# Minibinder mutations against a Rieske domain-containing protein from Flavobacteriaceae

Target sequence: MKKNIFFIAFIFTLLGCGSDESFDNNPYLATPSFKYAINLELPKYANINNPGSAIYVNEPYVGISGVFVYNYGGGSFTAWEAACPNHIPDNDCRRMDLSSPIVTCPCDDYKYDLLTGGALADQEDDKKYYPLQAYHVRYSASTNVITISN

Starting binder sequence: MEKQVEELVKKKAPEISEEGMKAVRRLIRAAESEEDKSEKTNEALQGLPKFTQKNGLTPKENKALAEIIRLVLG

Folding the sequences together gives this model.
Amino acid sequence: MKKNIFFIAFIFTLLGCGSDESFDNNPYLATPSFKYAINLELPKYANINNPGSAIYVNEPYVGISGVFVYNYGGGSFTAWEAACPNHIPDNDCRRMDLSSPIVTCPCDDYKYDLLTGGALADQEDDKKYYPLQAYHVRYSASTNVITISN
Amino acid sequence: MEKQVEELVKKKAPEISEEGMKAVRRLIRAAESEEDKSEKTNEALQGLPKFTQKNGLTPKENKALAEIIRLVLG
Repeated sequence: MKKNIFFIAFIFTLLGCGSDESFDNNPYLATPSFKYAINLELPKYANINNPGSAIYVNEPYVGISGVFVYNYGGGSFTAWEAACPNHIPDNDCRRMDLSSPIVTCPCDDYKYDLLTGGALADQEDDKKYYPLQAYHVRYSASTNVITISN
Repeated sequence: MEKQVEELVKKKAPEISEEGMKAVRRLIRAAESEEDKSEKTNEALQGLPKFTQKNGLTPKENKALAEIIRLVLG
């Protein structure tokens, strides 16, 4: 089957309503409602300061199993659910292991790139996987605060 | 940087369409413009999570996208 790589064009267009053939209906993960402020001046978040760095936010009612925040640099951040997107969280693999920019599910060894939210499984390059579940991120340079929400 | 990125895309995603390659060229030109680079890069990064969630990329597509983003970021 022929592959088409048009996703770069989607990056430059404004987000619109999606089609019904999307991967945005993940059957394994809840969609929690939350809002949490991350003050980057606190020492516990110092590891986010460099481009390419990530932190794990483990707070009550923030995400399902917590949130990974990734720093692109230039005041741009993304936030990703810490639970594996390709199976239901359980006691043995409730969250992924972080080694920025890669997160690894301990149950199936699937790896994901925090840069894109996409899978890195080498054995089935043509298979589509549910990507990391994304959350909204807003950065305020004047207060140096990241707000993550869903 | 354009020839390097085009060669990389053809190596990692050899089935890319002509329209896909035109989109790559537009991204590269936007990234190389000092007036537009940070704004267009930030807009693209803000839209990336929704794009990824909607499309469910294959590992090849994800690797290509990641490499393009790294080149754009410098």

All structures and binding effects here are predictions drawn from modelled interfaces, not measurements.

## Helix 3 and the target's strands

The first candidate, T41V/Q46F/R70K, is evaluated for binding to the target, and the prediction is favorable. On binder helix 3, Q46 makes no steady contact, whereas F46 lies against target A134, Y135 and H136. V41 only grazes target S76. On helix 4, K70 keeps the contact with target L115 but lacks the arginine's salt bridge to target D113. The pose shifts, and binder N42 and E43 gain hydrogen bonds to the target's G75 backbone and H136, respectively. The new aromatic packing is a plausible source of the gain, although this comparison cannot separate the mutations. All three are carried forward in the incumbent, the best design so far.

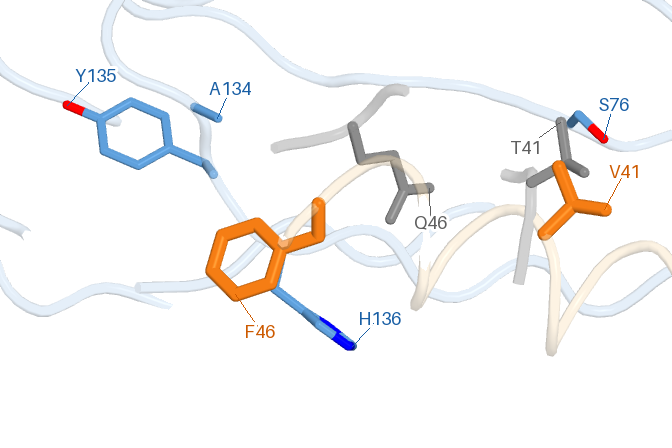
Q46F and T41V near target S76, A134, Y135 and H136, with the earlier binder superposed on the new pose, old side chains in gray, new ones in orange and target residues in blue. Here and below, any dashes link polar atoms that lie close in one sampled model; the discussion ignores those that don't recur across predictions.

N42L leaves the binder's predicted hold on the target far looser than the incumbent's. N42 rests against target S76 and hydrogen-bonds to the backbone at target G75 and F77, while the leucine candidate yields no reliable pose. Leucine is similar in size but has no amide, so it probably leaves those backbone groups without a partner. N42 stays.

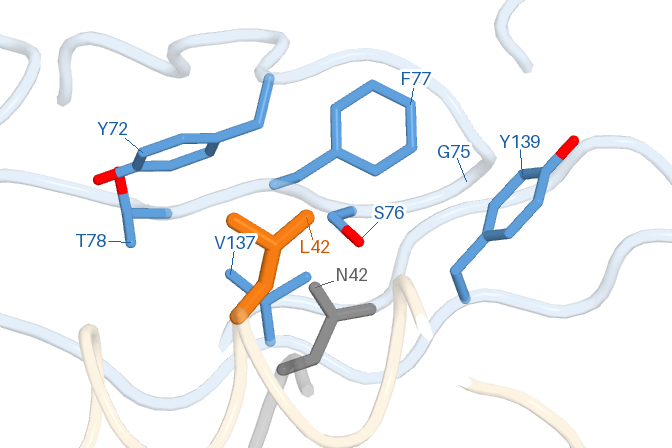
N42L superposed on the earlier design's pose, among target Y72, G75, S76, F77, T78, V137 and Y139.

In the F46Q candidate, the modelled interaction with the target is weakened. Restoring glutamine removes the packing on target A134, Y135 and H136. The pose shifts, and binder N42 trades its backbone hydrogen bonds for one to target S76, while binder E43 loses its bond to target H136. This single reversion shows that F46 contributes in its own right, perhaps partly by positioning its polar neighbors.

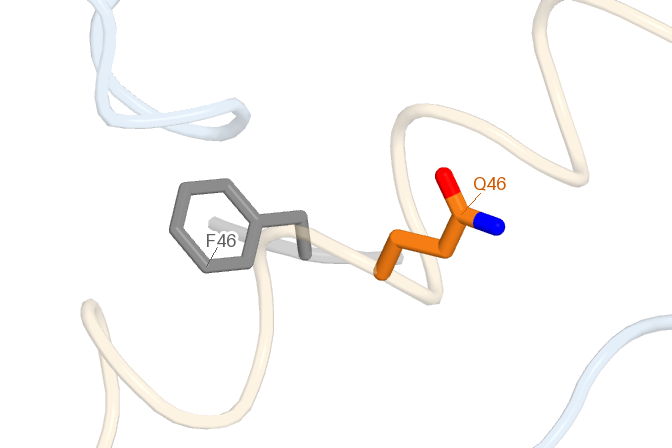
F46Q with the earlier binder superposed on the new pose and no target residue near enough to be drawn.

Incorporating F46R is expected to reduce affinity. Arginine reaches target H136 but not A134 or Y135, and in the shifted pose binder N42 loses its bond to the target's G75 backbone. A flexible, charged chain appears to cover this patch less well than a flat, nonpolar ring. F46 is retained.

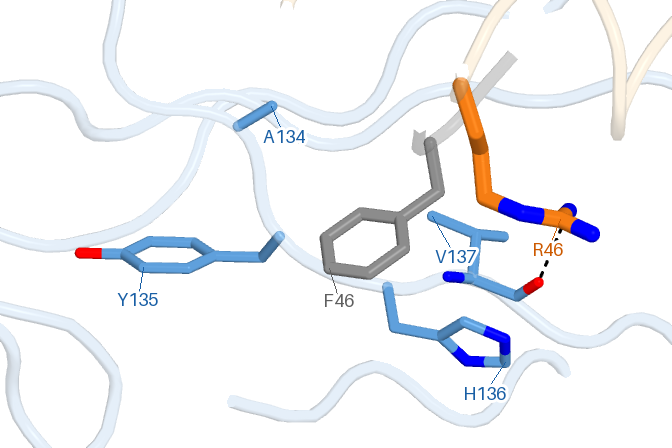
F46R beside target A134, Y135, H136 and V137.

For V41Q/L45Y/K60H, the computed effect on binding is strongly unfavorable. In the incumbent, L45 sits against target Y72 and T78, while V41 and K60 only brush target S76 and Q123, respectively. The candidate cannot be placed on the target with confidence. Crowding by the larger tyrosine is one possibility, but no mutation can be singled out, and none is kept.

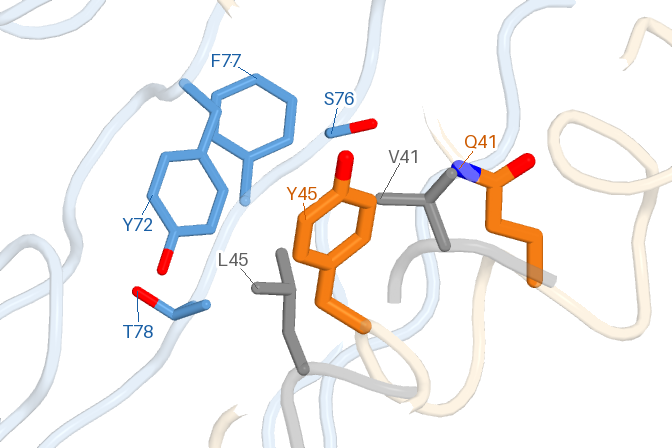
L45Y and V41Q with target Y72, S76, F77 and T78.

S38Y loosens the predicted hold relative to the incumbent. The small serine on helix 3 lies against target G75, whereas tyrosine spreads across target G74, G75, Y139 and A141. The contacts do not explain the loss, but they show that covering more of the target need not improve a design. S38 stays.

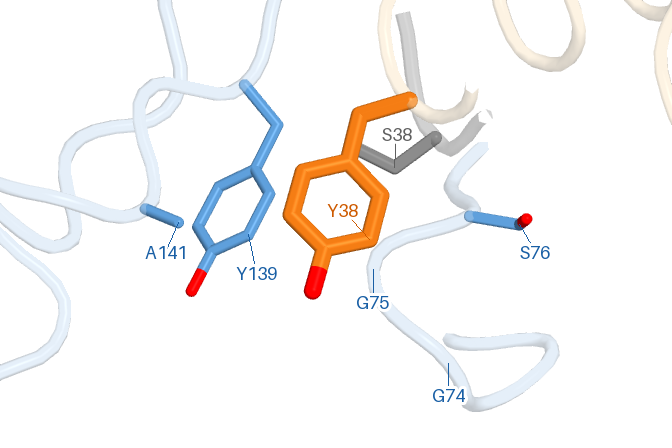
S38Y next to target G74, G75, S76, Y139 and A141.

In the P49A candidate, the predicted interaction is strengthened. Both proline and alanine pack against target W80. One turn along helix 3, binder Q53 gains a contact with target Q133 and a hydrogen bond to the target's A134 backbone. Proline cannot donate a backbone hydrogen bond and tends to distort helices, so alanine may let this segment seat better while remaining small enough to fit against the tryptophan. A49 joins the incumbent.

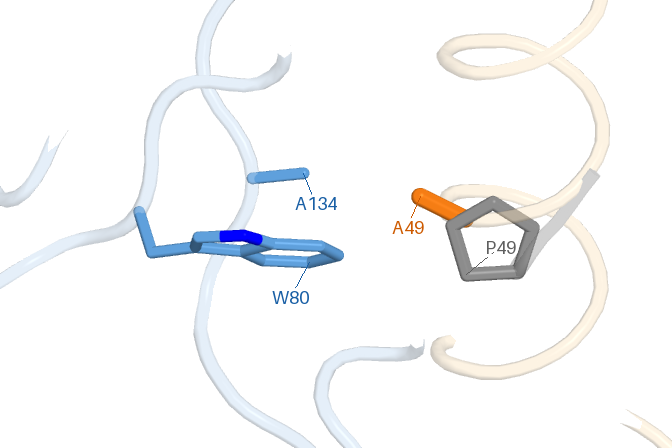
P49A near target W80 and A134, with the earlier binder superposed on the new pose.

## Helix 4 and the target's A121 loop

Incorporating K63E is predicted to boost affinity. K63, on helix 4, has no steady partner on the target, and E63 makes only marginal contact with target A121. The charge reversal could alter longer-range electrostatics or the helix itself, but the contacts offer no clear explanation. E63 is carried forward.

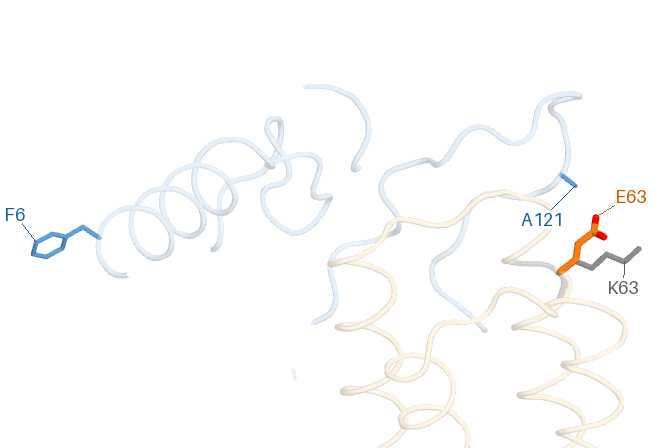
K63E with target F6 and A121.

## The Y72 and T78 surface

L45S is assessed next, and the computed call is unfavorable. Leucine packs against target Y72 and T78, which the shorter, polar serine scarcely reaches. The loss probably reflects reduced nonpolar contact with the tyrosine ring and the threonine. L45 is retained.

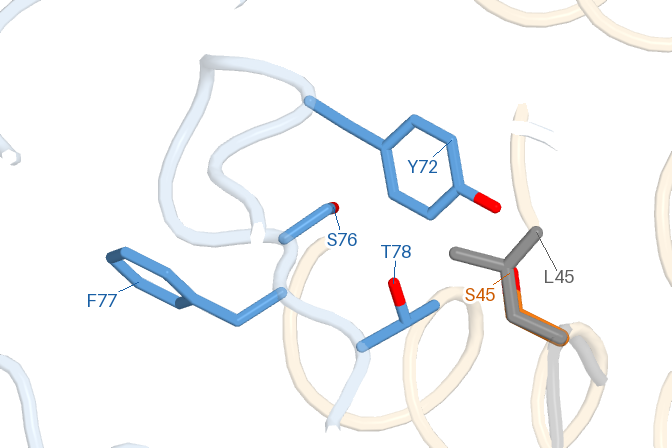
L45S facing target Y72, S76, F77 and T78.

L45M/F46W/L73R leaves the modelled grip looser than the incumbent's. M45 still meets target Y72 and T78, and R73, on helix 4, meets target Y72 as leucine does. W46 keeps target Y135 and H136 but loses A134. Binder V41 gains packing on target Y72 and S76, while binder N42 loses its bond to the target's G75 backbone. Similar partners evidently do not guarantee an equal fit, though the responsible mutation is unresolved. The set is dropped.

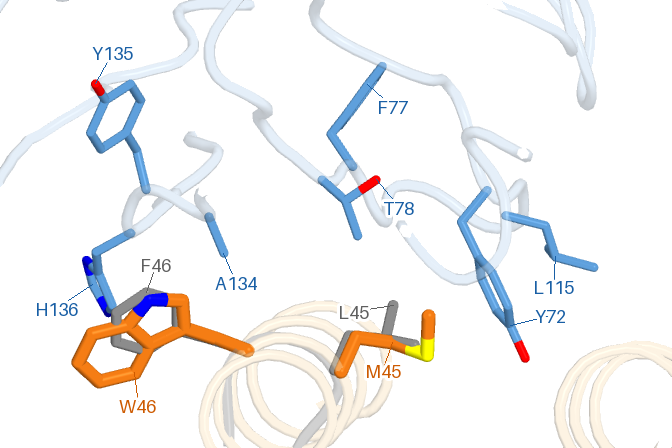
L45M and F46W among target Y72, F77, T78, L115, A134, Y135 and H136.

In the L45V/K50R/T58Y candidate, the computed interaction is weakened. V45 retains target Y72 but no longer reaches T78, and R50 loses the lysine's faint contact with target A134. In the binder loop between helices 3 and 4, Y58 lies against target D126, K127 and K128, as threonine does. Reduced packing at position 45 would agree with the serine result, but the other mutations may also contribute. The incumbent stands.

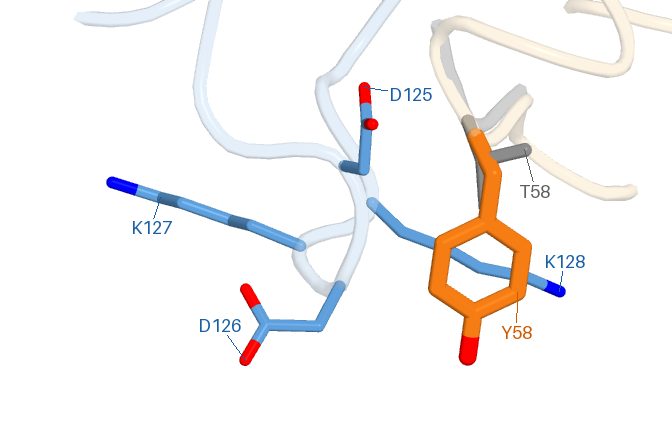
T58Y alongside target D125, D126, K127 and K128.

## The target's loops from L115 to P131

Incorporating T52A is not expected to alter affinity appreciably. In the current pose, threonine and alanine alike only skim target P131. Binder N55 loses a backbone hydrogen bond to target K128, with little apparent cost. The threonine hydroxyl seems dispensable here, but alanine offers no advantage, so T52 stays.

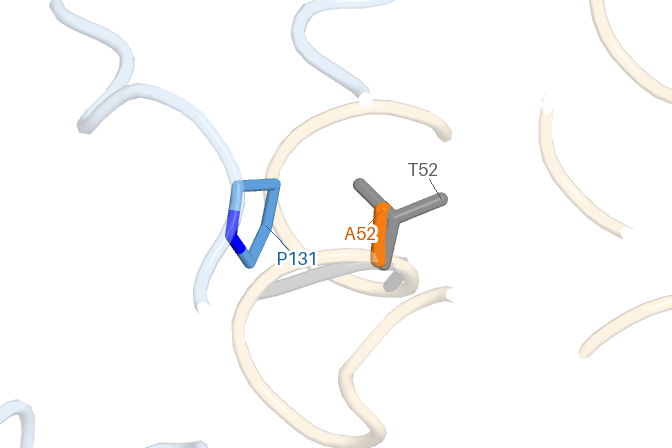
T52A near target P131.

T52V/P59I/K70R receives a favorable prediction for binding. V52 packs against target G117, replacing the threonine's glancing contact with P131. Near the start of helix 4, I59 keeps the proline's contacts with target L120 and A121 and exchanges Y129 for D122. R70 rests on target L115, as lysine does. Elsewhere, binder S38 and N62 gain hydrogen bonds to the target's G75 backbone and D113, respectively, while binder N55 and L57 lose backbone bonds to target K128 and Y129. Branched, nonpolar side chains may suit these loop surfaces, but the gain belongs to the combination, which becomes the incumbent.

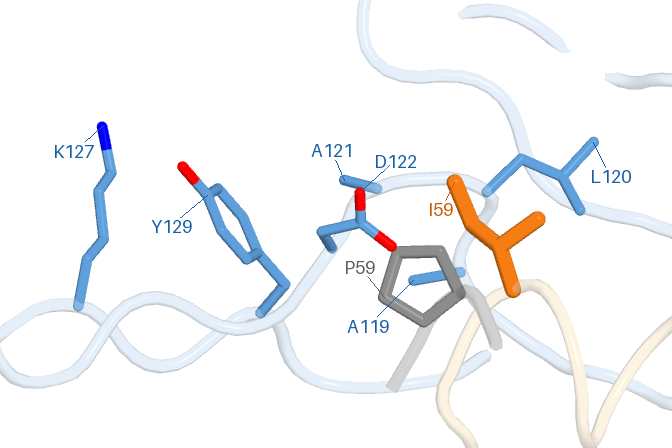
P59I with target A119, L120, A121, D122, K127 and Y129.

## The H136 strand

F46Q/K50W/V52S leaves the predicted hold on the target looser. Q46 touches target H136 and hydrogen-bonds to the target's V137 backbone, but gives up A134 and Y135. W50 packs on target H136, where lysine only grazes A134, and S52 trades target G117 for a faint contact with P131. The new bond and ring do not offset the losses. The result agrees with the earlier cost of F46Q alone, and none of these mutations is kept.

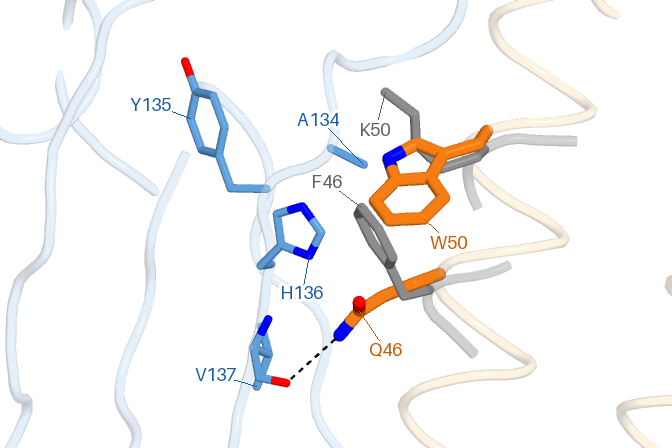
F46Q and K50W beside target A134, Y135, H136 and V137.

In the E43Q candidate, the modelled interaction is essentially preserved. E43 packs against and hydrogen-bonds to target H136, whereas Q43 has no steady contact. Binder E39 meanwhile forms a salt bridge with target R138. That bridge may compensate, or the H136 bond may contribute little. E43 remains.

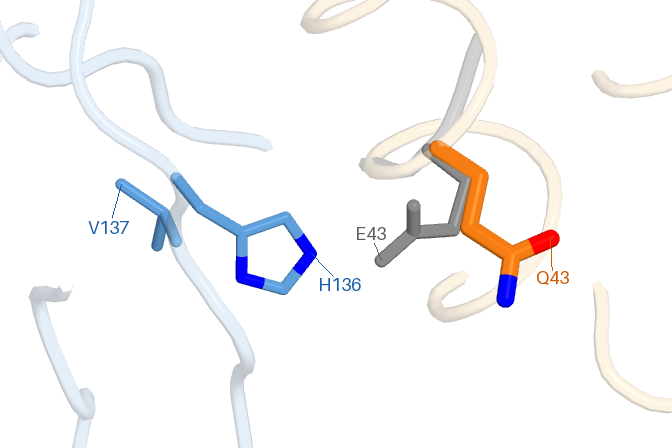
E43Q near target H136 and V137.

## The L115 to G117 loop

Incorporating R70K is predicted to leave affinity about the same. Lysine touches target L115 more lightly than arginine does, and binder N42 loses its packing on target S76. Either long, basic side chain appears adequate, which suggests that K70R is not the main source of the T52V/P59I/K70R gain. R70 stays.

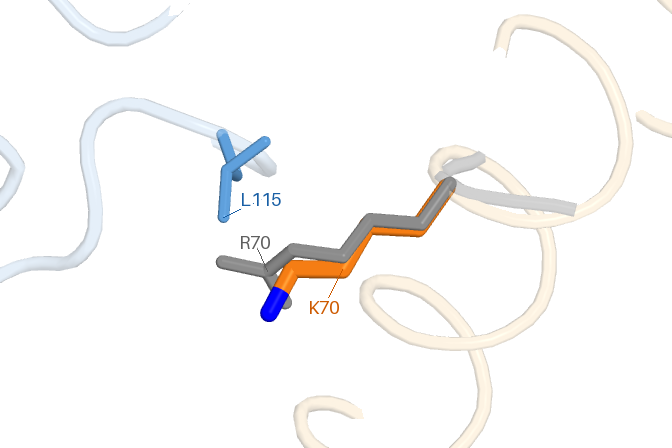
R70K beside target L115.

The computed verdict on V52F is neutral. Despite its size, phenylalanine loses the valine's packing on target G117 and only brushes P131. Binder S38 and N62 lose their bonds to target G75 and D113, while binder L57 regains its backbone bond to target Y129 and binder E39 pairs with target R138. Together with T52A, this suggests a tolerant position. V52 is retained.

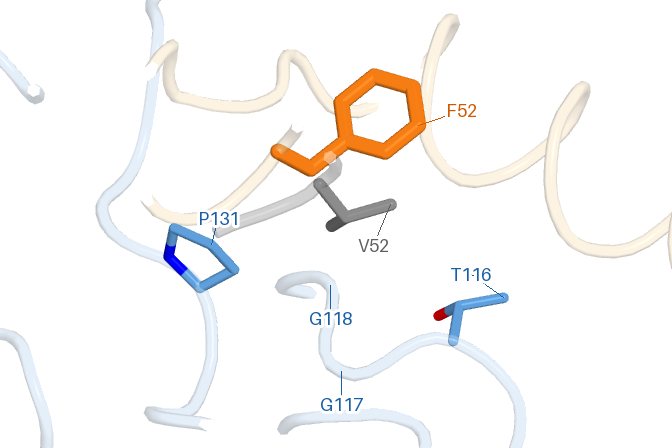
V52F with target T116, G117, G118 and P131.

## Contacts at Y135, D24 and Y72

F46M/K54H/L73H loosens the expected hold compared with the incumbent. M46 meets the same target residues as phenylalanine: A134, Y135 and H136. K54 packs on target D24 and makes a backbone-to-backbone hydrogen bond with target F23, whereas H54 only skims target S22, F23 and D24. H73 keeps target Y72 and adds a hydrogen bond to target S76. Binder E43 loses its contacts with target H136, and binder I69 loses target L115. The cost cannot be assigned to one mutation, and the set is not adopted.

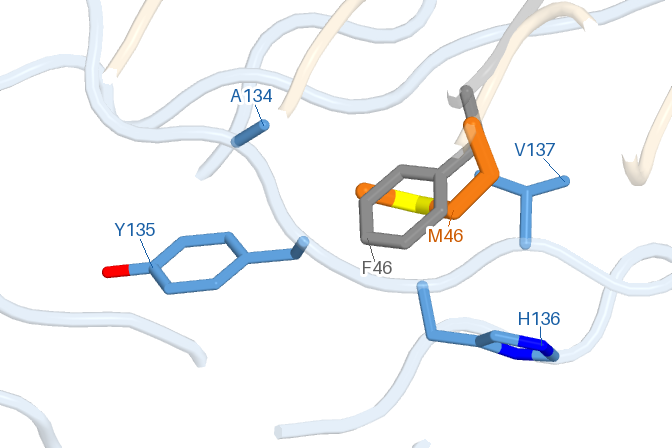
F46M beside target A134, Y135, H136 and V137.

## The resulting complex

The best design overall is the incumbent established by T52V/P59I/K70R. It differs from the start by T41V/Q46F/P49A/T52V/P59I/K63E, with position 70 back at arginine. Its predicted binding is far better than that of the starting binder, and its interface is modelled with confidence.

Final binder sequence: MEKQVEELVKKKAPEISEEGMKAVRRLIRAAESEEDKSEKVNEALFGLAKFVQKNGLTIKENEALAEIIRLVLG

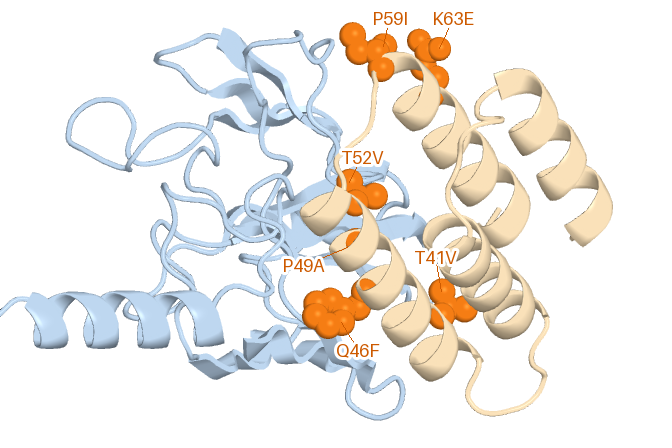
The whole final complex, with the target in pale blue, the binder in pale orange and side chains that differ from the start as orange spheres.

## What the target asks of a binder

The predictions favor an interface built around binder helix 3, where single mutations give the clearest evidence. Position 42 calls for asparagine, whose amide bonds to the target backbone at G75 and F77. Position 45 favors leucine, which spans target Y72 and T78, and position 46 favors phenylalanine across target A134, Y135 and H136. Small residues suit the flanking sites, with serine at 38 beside target G75 and alanine rather than proline at 49 against target W80.

On helix 4, the favored design places I59 against target L120, A121 and D122, although its benefit is seen only in combination. Glutamate is preferred to lysine at 63, for reasons the contacts leave open. Binder N62 bonds to target D113 and T116, while binder L65, I69 and L73 provide nonpolar cover for target T116, L115 and Y72. These contacts, like those of binder Q53 and K54, are not tested individually. Positions 43, 52 and 70 tolerate the single mutations tried.

The predictions argue against replacing the amide at 42 with a nonpolar group, shortening 45 to serine, putting glutamine or arginine at 46, or enlarging 38 to tyrosine. They favor side chains whose size and polarity match the local surface over those that merely touch more of it.